# Reading a minibinder interface, edit by edit

Our target is the mannosyl-glycoprotein endo-beta-N-acetylglucosamidase-like domain-containing protein from Candidatus Roizmanbacteria.

Here is its sequence: MKKTITSSLFISILLFLPSFFPSMAYAQKTAENSAELINYQVQENSTIRFIKTKIVIKKVLDKYNSPLANSAETFTSTCIALDFDCYLLPAIAGLESSFGLYVYSNSNNPFGWGRGHTLFPNWSIAIKTVGKKLKEDYIDKGANSIEKIAPIYAESPTWALRVSYFRQIFEKEETNINFILTEKGVKL

And here is our starting binder: SDDDDERDRLYLAVLRSNLVQLQLLLGIVIAAGSPDSEDEIALLERPIRNEEAEIAAQLRHIAAK

The two are predicted to dock like this:
Amino acid sequence: MKKTITSSLFISILLFLPSFFPSMAYAQKTAENSAELINYQVQENSTIRFIKTKIVIKKVLDKYNSPLANSAETFTSTCIALDFDCYLLPAIAGLESSFGLYVYSNSNNPFGWGRGHTLFPNWSIAIKTVGKKLKEDYIDKGANSIEKIAPIYAESPTWALRVSYFRQIFEKEETNINFILTEKGVKL
Amino acid sequence: SDDDDERDRLYLAVLRSNLVQLQLLLGIVIAAGSPDSEDEIALLERPIRNEEAEIAAQLRHIAAK
């Protein structure tokens, strides 16, 4: 299997696996060396992942003149802390409210919660609350894809397809940025 | 040992790769020219300094062997 980087904590966890040599059982050990470590270069540093994800979300939301563009950090920290797809919540907002452009007055509800009538104090609380709900009640219970979330979250039979359409917009922007990072990145 | 030396050199290579990626992300933000890019630029300053410091520390560690 056969490995770093990031804010050191992620590296520490991963390395306990190859790493302790007494230690390092990778084990599976099975015995891998420099070839494994070359593959580690492609592993995403958590700081780089955070910054890149925030940039992707902000660039897409700015393109749509979305009031949520200033919440890009909240979207990013929420998905990373809860360990789920970082483009899921922005995509739902795209479908439900055109990225927050069309919300029930003063609701701060871009996600269609309560058929759009649920009130949140601000965008940040809406993002964190809906993110936590998706994690705890859907994703952790096995609904870990848009297709599996759809029959639980929404009444419309086309919800999954439409959320996936918006998700692809973020994925395409990430691909553009990754191309720049790979093409112009320095090889080790 | 040889394994420790290899690990030390590979860690240095990882730190350098991270610094290049952070610098490229900074370039992307600057090139976008958005009026509110200041938040992204500020977000990158500390990680860049931290990576530079880690590289310097790793070079001293390797040199002390």

Every structure and binding outcome we discuss comes from computer prediction, and none has been measured.

## The central helices and the binder's loop

We begin with L22G/L25I. In the binder's first helix, Leu22 rests on target Ile48, while Leu25 nestles among target Lys52, Ile55 and Leu181. Judged against the start, this mutant's predicted hold is far looser. No reliable bound arrangement emerges, perhaps because glycine removes a hydrophobic contact and destabilizes the helix, though isoleucine's different branching may also matter. The start remains the running best.

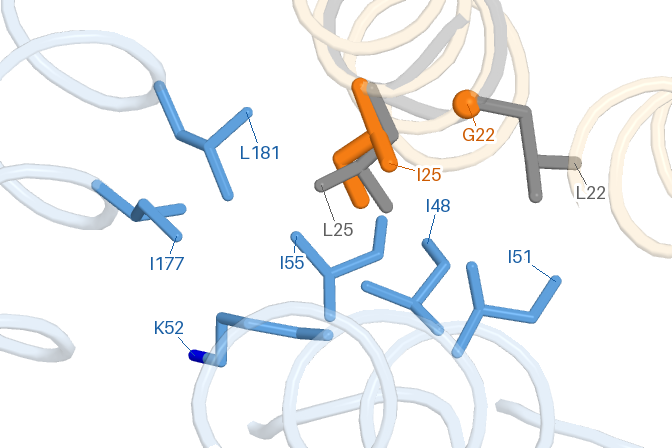
L22G/L25I on the earlier pose, near target Ile48, Ile55 and Leu181, with old side chains gray, new ones orange and target residues blue. Dashes in these pictures mark polar contacts in a single prediction; the text counts only contacts that most of the models share.

Now take D36G/E40T. The binder's loop residue Asp36 forms a salt bridge with target Lys58 but sits near the target's negative Asp62; binder Glu40 leans on that same lysine. With these edits, the target is predicted to find the binder a far tighter partner. Gly36 only grazes the target, while Thr40 hydrogen-bonds to target Lys54 and meets Ile55. The backbone of binder Pro35 now bonds to target Lys58, and binder Asp39 pairs with target Lys54, despite lying near Glu73. Relieved repulsion and a better-seated loop plausibly contribute. We carry both edits forward.

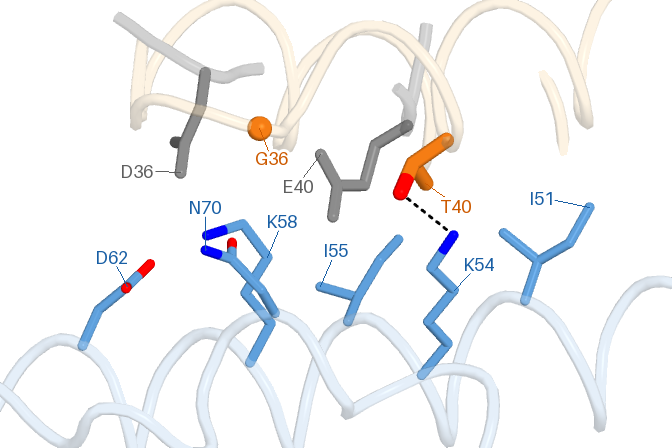
D36G/E40T beside target Lys54, Ile55, Lys58 and Asp62.

## Around the target's C-terminal end

In V20L/I28V, binder Val20 starts against target Gly185, and binder Ile28 against target Ile180. The modelled complex binds far less tightly than the running best. Leu20 contacts target Leu188 instead, Val28 stays on Ile180, and binder Ser34 loses its hydrogen bond to target Asp62. Side-chain size seems to matter here, even among hydrophobic residues.

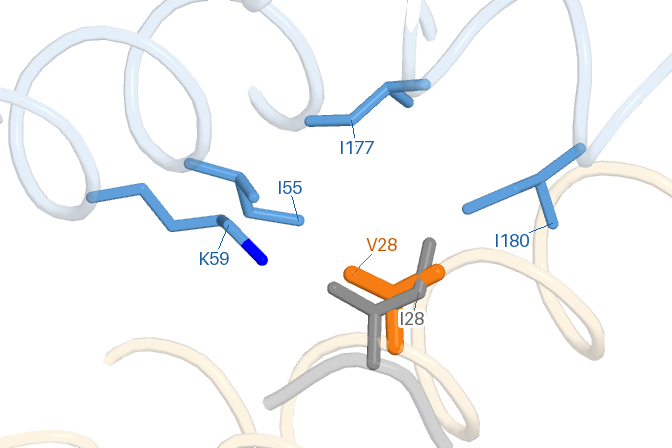
I28V beside target Ile177 and Ile180.

Consider S17N/Q58H. Binder Ser17 just brushes target Val186, and binder Gln58 has no lasting partner. Against the running best, the predicted hold is about the same. Asn17 skims target Gly185 and Val186, and His58 stays unengaged, so both positions look peripheral. We keep neither edit.

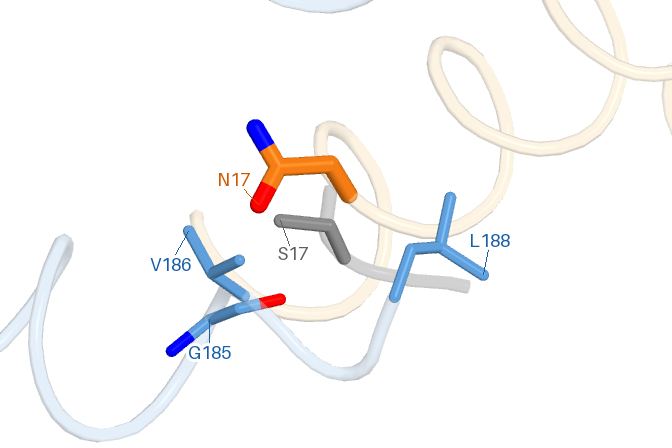
S17N beside target Gly185, Val186 and Leu188.

S17Y/L44V changes that same serine along with binder Leu44, which lies against target Ile51. Build these in, and the target is expected to find a much looser partner. Tyr17 makes no persistent contact, while Val44 still meets Ile51, now joined by binder Leu25. These contacts do not explain the drop.

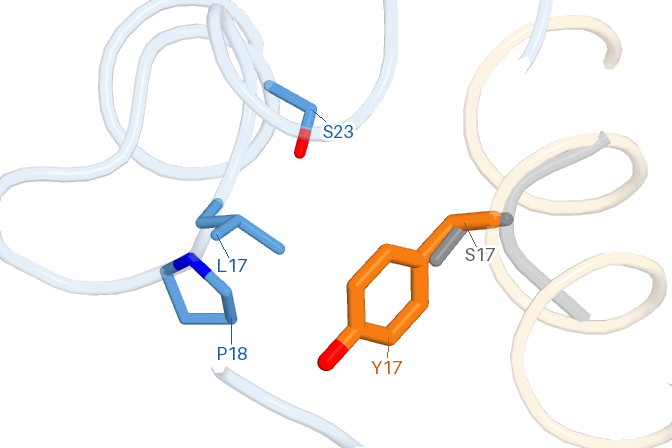
S17Y with target Leu17, Pro18 and Ser23, the old binder overlaid on the new pose.

Next is L24Q/L44I. Binder Leu24 sits against target Leu181 and Lys184, and Leu44 against target Ile51. The computed complex binds far more weakly than the running best. Both new residues keep those partners, and Gln24 adds a hydrogen bond to the Lys184 backbone. Binder Leu25 gains target Ile51, but binder Val20 and Thr40 lose target Gly185 and Ile55, respectively. A hydrogen bond may not repay the cost of putting an amide in oily surroundings.

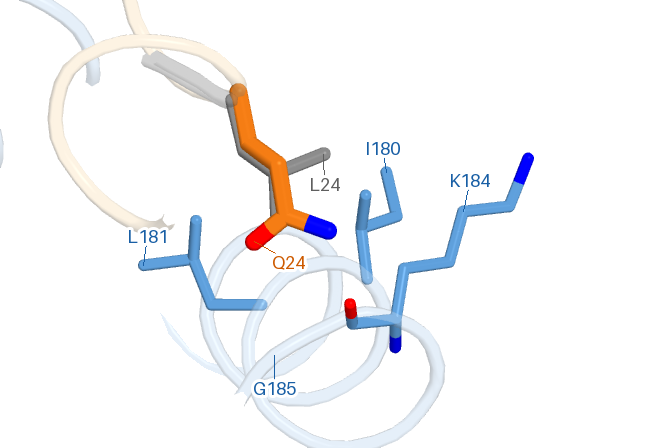
L24Q beside target Leu181, Lys184 and Gly185.

With Q21M/I28V, we change binder Gln21, on target Ile48, and revisit Ile28, on target Ile180. Compared with the running best, the predicted grip is much looser. Both replacements retain their partners, so the contacts offer no explanation. I28V now appears in two poor mutants, which casts suspicion on it without isolating it.

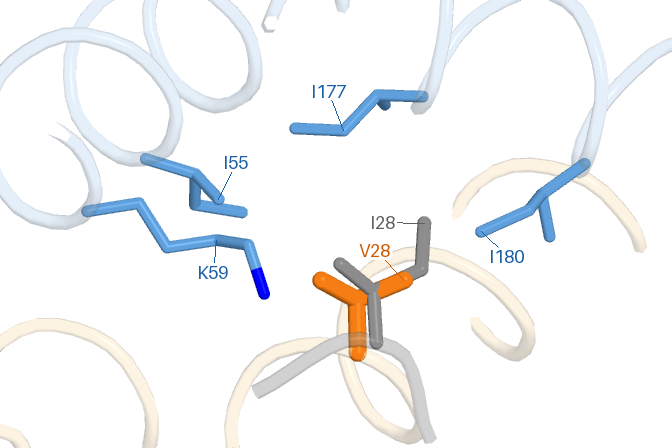
I28V among target Ile55, Lys59, Ile177 and Ile180.

What about I28F/V29F? These binder neighbours touch target Ile180 and Ile55, respectively. Given both phenylalanines, the binder is predicted to be a far looser partner. Its placement becomes uncertain, possibly because two rigid rings crowd a space suited to smaller aliphatic side chains.

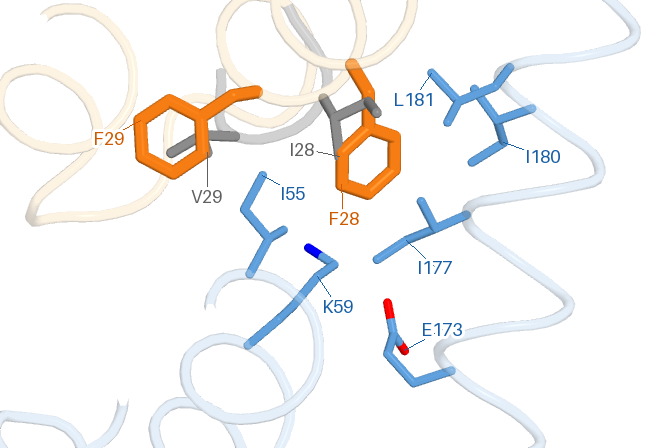
I28F/V29F beside target Ile55, Ile177 and Ile180.

## The binder's N-terminal patch and second helix

We turn to R7N/V14F. Binder Arg7 makes a salt bridge with target Glu36, and binder Val14 presses on target Tyr40. The modelled complex is far weaker than the running best. We get no dependable docking to inspect; the missing positive charge, the added bulk or both could be responsible.

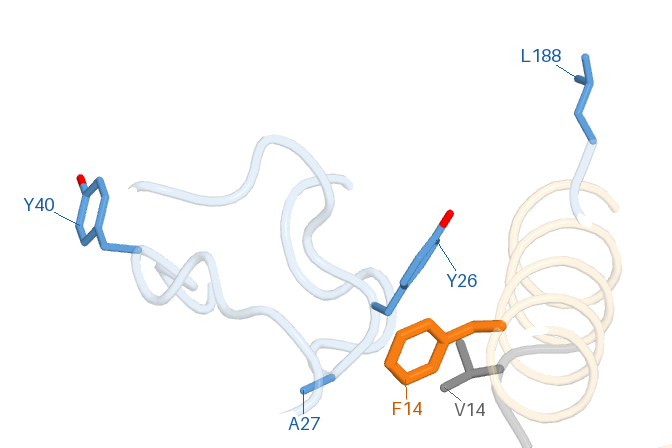
V14F with target Tyr26, Ala27, Tyr40 and Leu188.

R16K/L44E pairs an edit at binder Arg16, which has no regular target contact, with one at Leu44, on target Ile51. Set against the running best, its computed hold is far looser. The binder finds no well-defined position. A carboxylate facing isoleucine is the likelier culprit, since shielding a charge from water is costly.

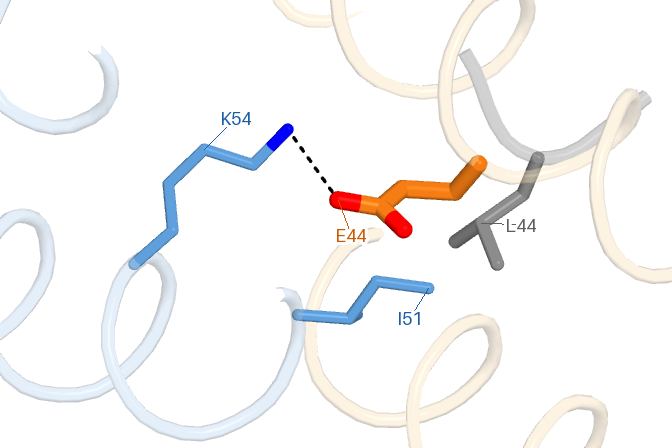
L44E beside target Ile51 and Lys54.

In L10Y/V14I, the binder's original Leu10 touches target Leu37, and its Val14 touches target Tyr40. The target is expected to find this mutant a much looser partner. Yet Tyr10 keeps Leu37, and Ile14 reaches target Leu37, Tyr40 and Gln41. The larger residues may alter how the helix sits, but the contacts alone leave the loss unexplained.

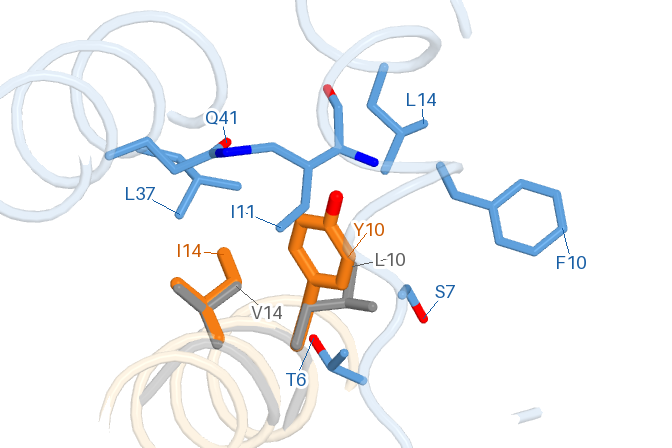
L10Y/V14I with target Phe10, Leu37 and Gln41, the old binder overlaid on the new pose.

Now try D39P/L44R. Binder Asp39 pairs with target Lys54 near the like-charged Glu73, while binder Leu44 covers target Ile51. This complex is predicted to bind far less tightly than the running best. No convincing arrangement appears. Proline cannot make the salt bridge, and arginine brings charge to a hydrophobic contact, so either could hurt.

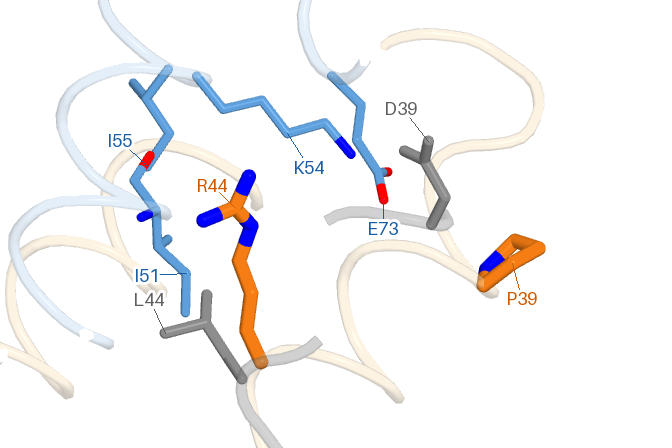
D39P/L44R on the earlier pose, near target Ile51, Lys54 and Glu73.

## Along the target helix bearing Ile48 and Ile51

N18Q/T40L changes binder Asn18, which lies on target Ile48, and binder Thr40, which hydrogen-bonds to target Lys54 and touches Ile55. Relative to the running best, the predicted hold is far looser. The binder cannot be placed reliably. Leucine lacks threonine's hydroxyl, and the longer glutamine may fit poorly, but we cannot separate those effects.

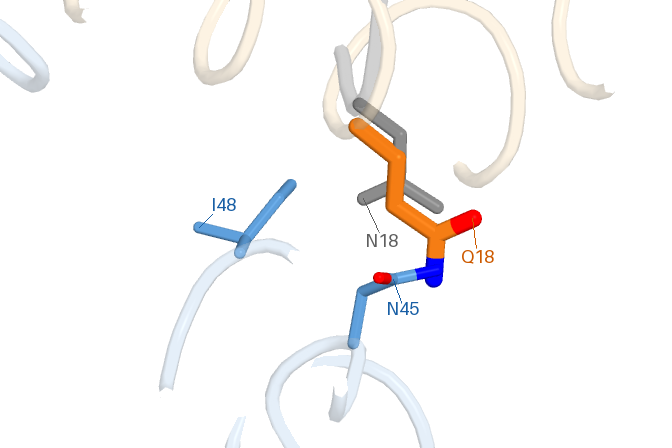
N18Q on the earlier pose, near target Asn45 and Ile48.

Next comes Y11K/P47A. Binder Tyr11 only skims target Tyr40, and Pro47, in the binder's second helix, rests on target Thr47. With these edits, the target is predicted to find a tighter partner. Lys11 still just skims Tyr40, Ala47 lightly brushes target Thr47 and Ile51, and binder Asn18 gains target Asn45. Replacing proline may steady the helix, though the lysine could contribute too. This becomes the running best.

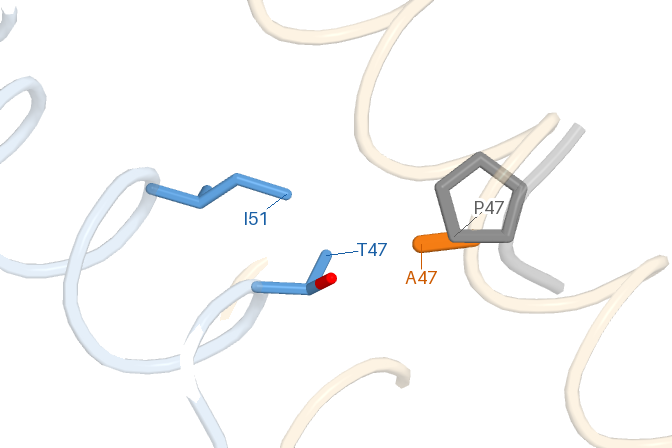
P47A beside target Thr47 and Ile51.

For L10R/A32M, recall that binder Leu10 contacts target Leu37; binder Ala32 scarcely reaches target Lys59. The modelled complex binds much less tightly than the running best. Met32 settles against target Lys58 and Lys59, but Arg10 disengages and the binder shifts. Its Leu25 and Leu43 gain target Ile51 and Phe50, while its Asn18, Pro35 and Asp39 lose their links to target Asn45, Lys58 and Lys54, respectively. The added packing apparently cannot offset the losses.

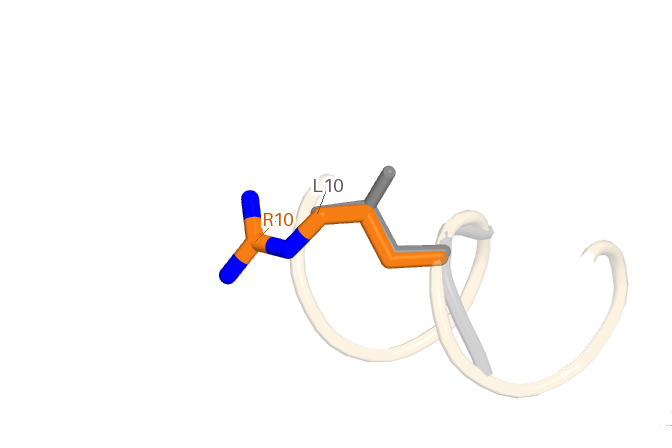
L10R, with the old binder overlaid on the new pose and no target residue near enough to draw.

Take D2S/L44T. Binder Asp2 has no stable target contact, and Leu44 still sits on target Ile51. Judged against the running best, this mutant's predicted hold is firmer. Ser2 remains unengaged, Thr44 keeps Ile51, and binder Leu25 and Leu43 pick up target Ile51 and Phe50, respectively. A compact, uncharged residue may let its neighbours settle in. But similarly sized valine fared badly alongside S17Y, so size is no guarantee, and removing Asp2's charge may also count. We keep both edits.

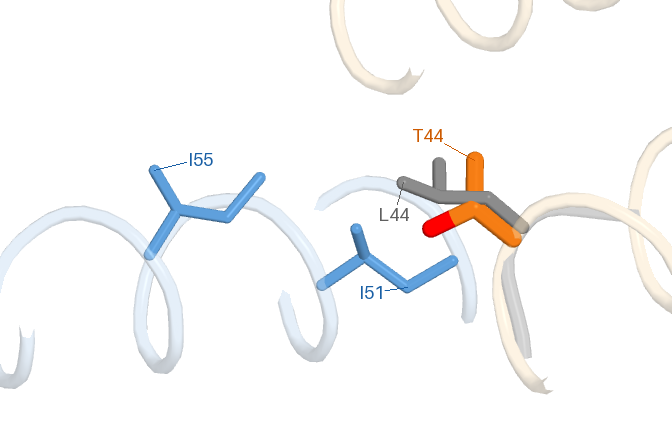
L44T beside target Ile51 and Ile55.

## The whole interface

The best design overall carries D2S/Y11K/D36G/E40T/L44T/P47A. It is predicted to bind far better than the start, with a well-defined interface.

Here is its sequence: SSDDDERDRLKLAVLRSNLVQLQLLLGIVIAAGSPGSEDTIALTERAIRNEEAEIAAQLRHIAAK

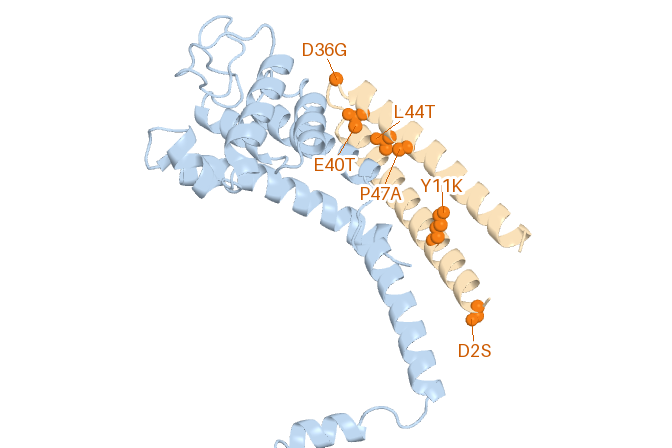
The final complex, with the target pale blue, the binder pale orange and side chains that differ from the start as orange spheres.

So what does this target want? The predictions favor a closely fitted aliphatic core: binder Leu22, Leu25, Val29 and Leu43 across target Ile48, Phe50, Ile51 and Ile55, and binder Val20, Leu24 and Ile28 along the target stretch from Ile177 to Gly185. Binder Asn18 and Gln21 also meet target Ile48, and compact, neutral Thr44 meets target Ile51.

At one end, they favor positive Arg7 and hydrophobic Leu10 and Val14 on the binder, facing target Glu36, Leu37 and Tyr40. At the other, they favor binder Gly36 amid polar links: Ser34 to target Asp62, the Pro35 backbone to target Lys58, and Asp39 and Thr40 to target Lys54.

Because our edits come in pairs, the warnings are inferences. On the binder, the predictions argue against aromatic bulk at 10, 14, 28 and 29, trimming Leu22 or Ile28, polarity at 24, charge at 10 or 44, an acid at 36 and proline at 47.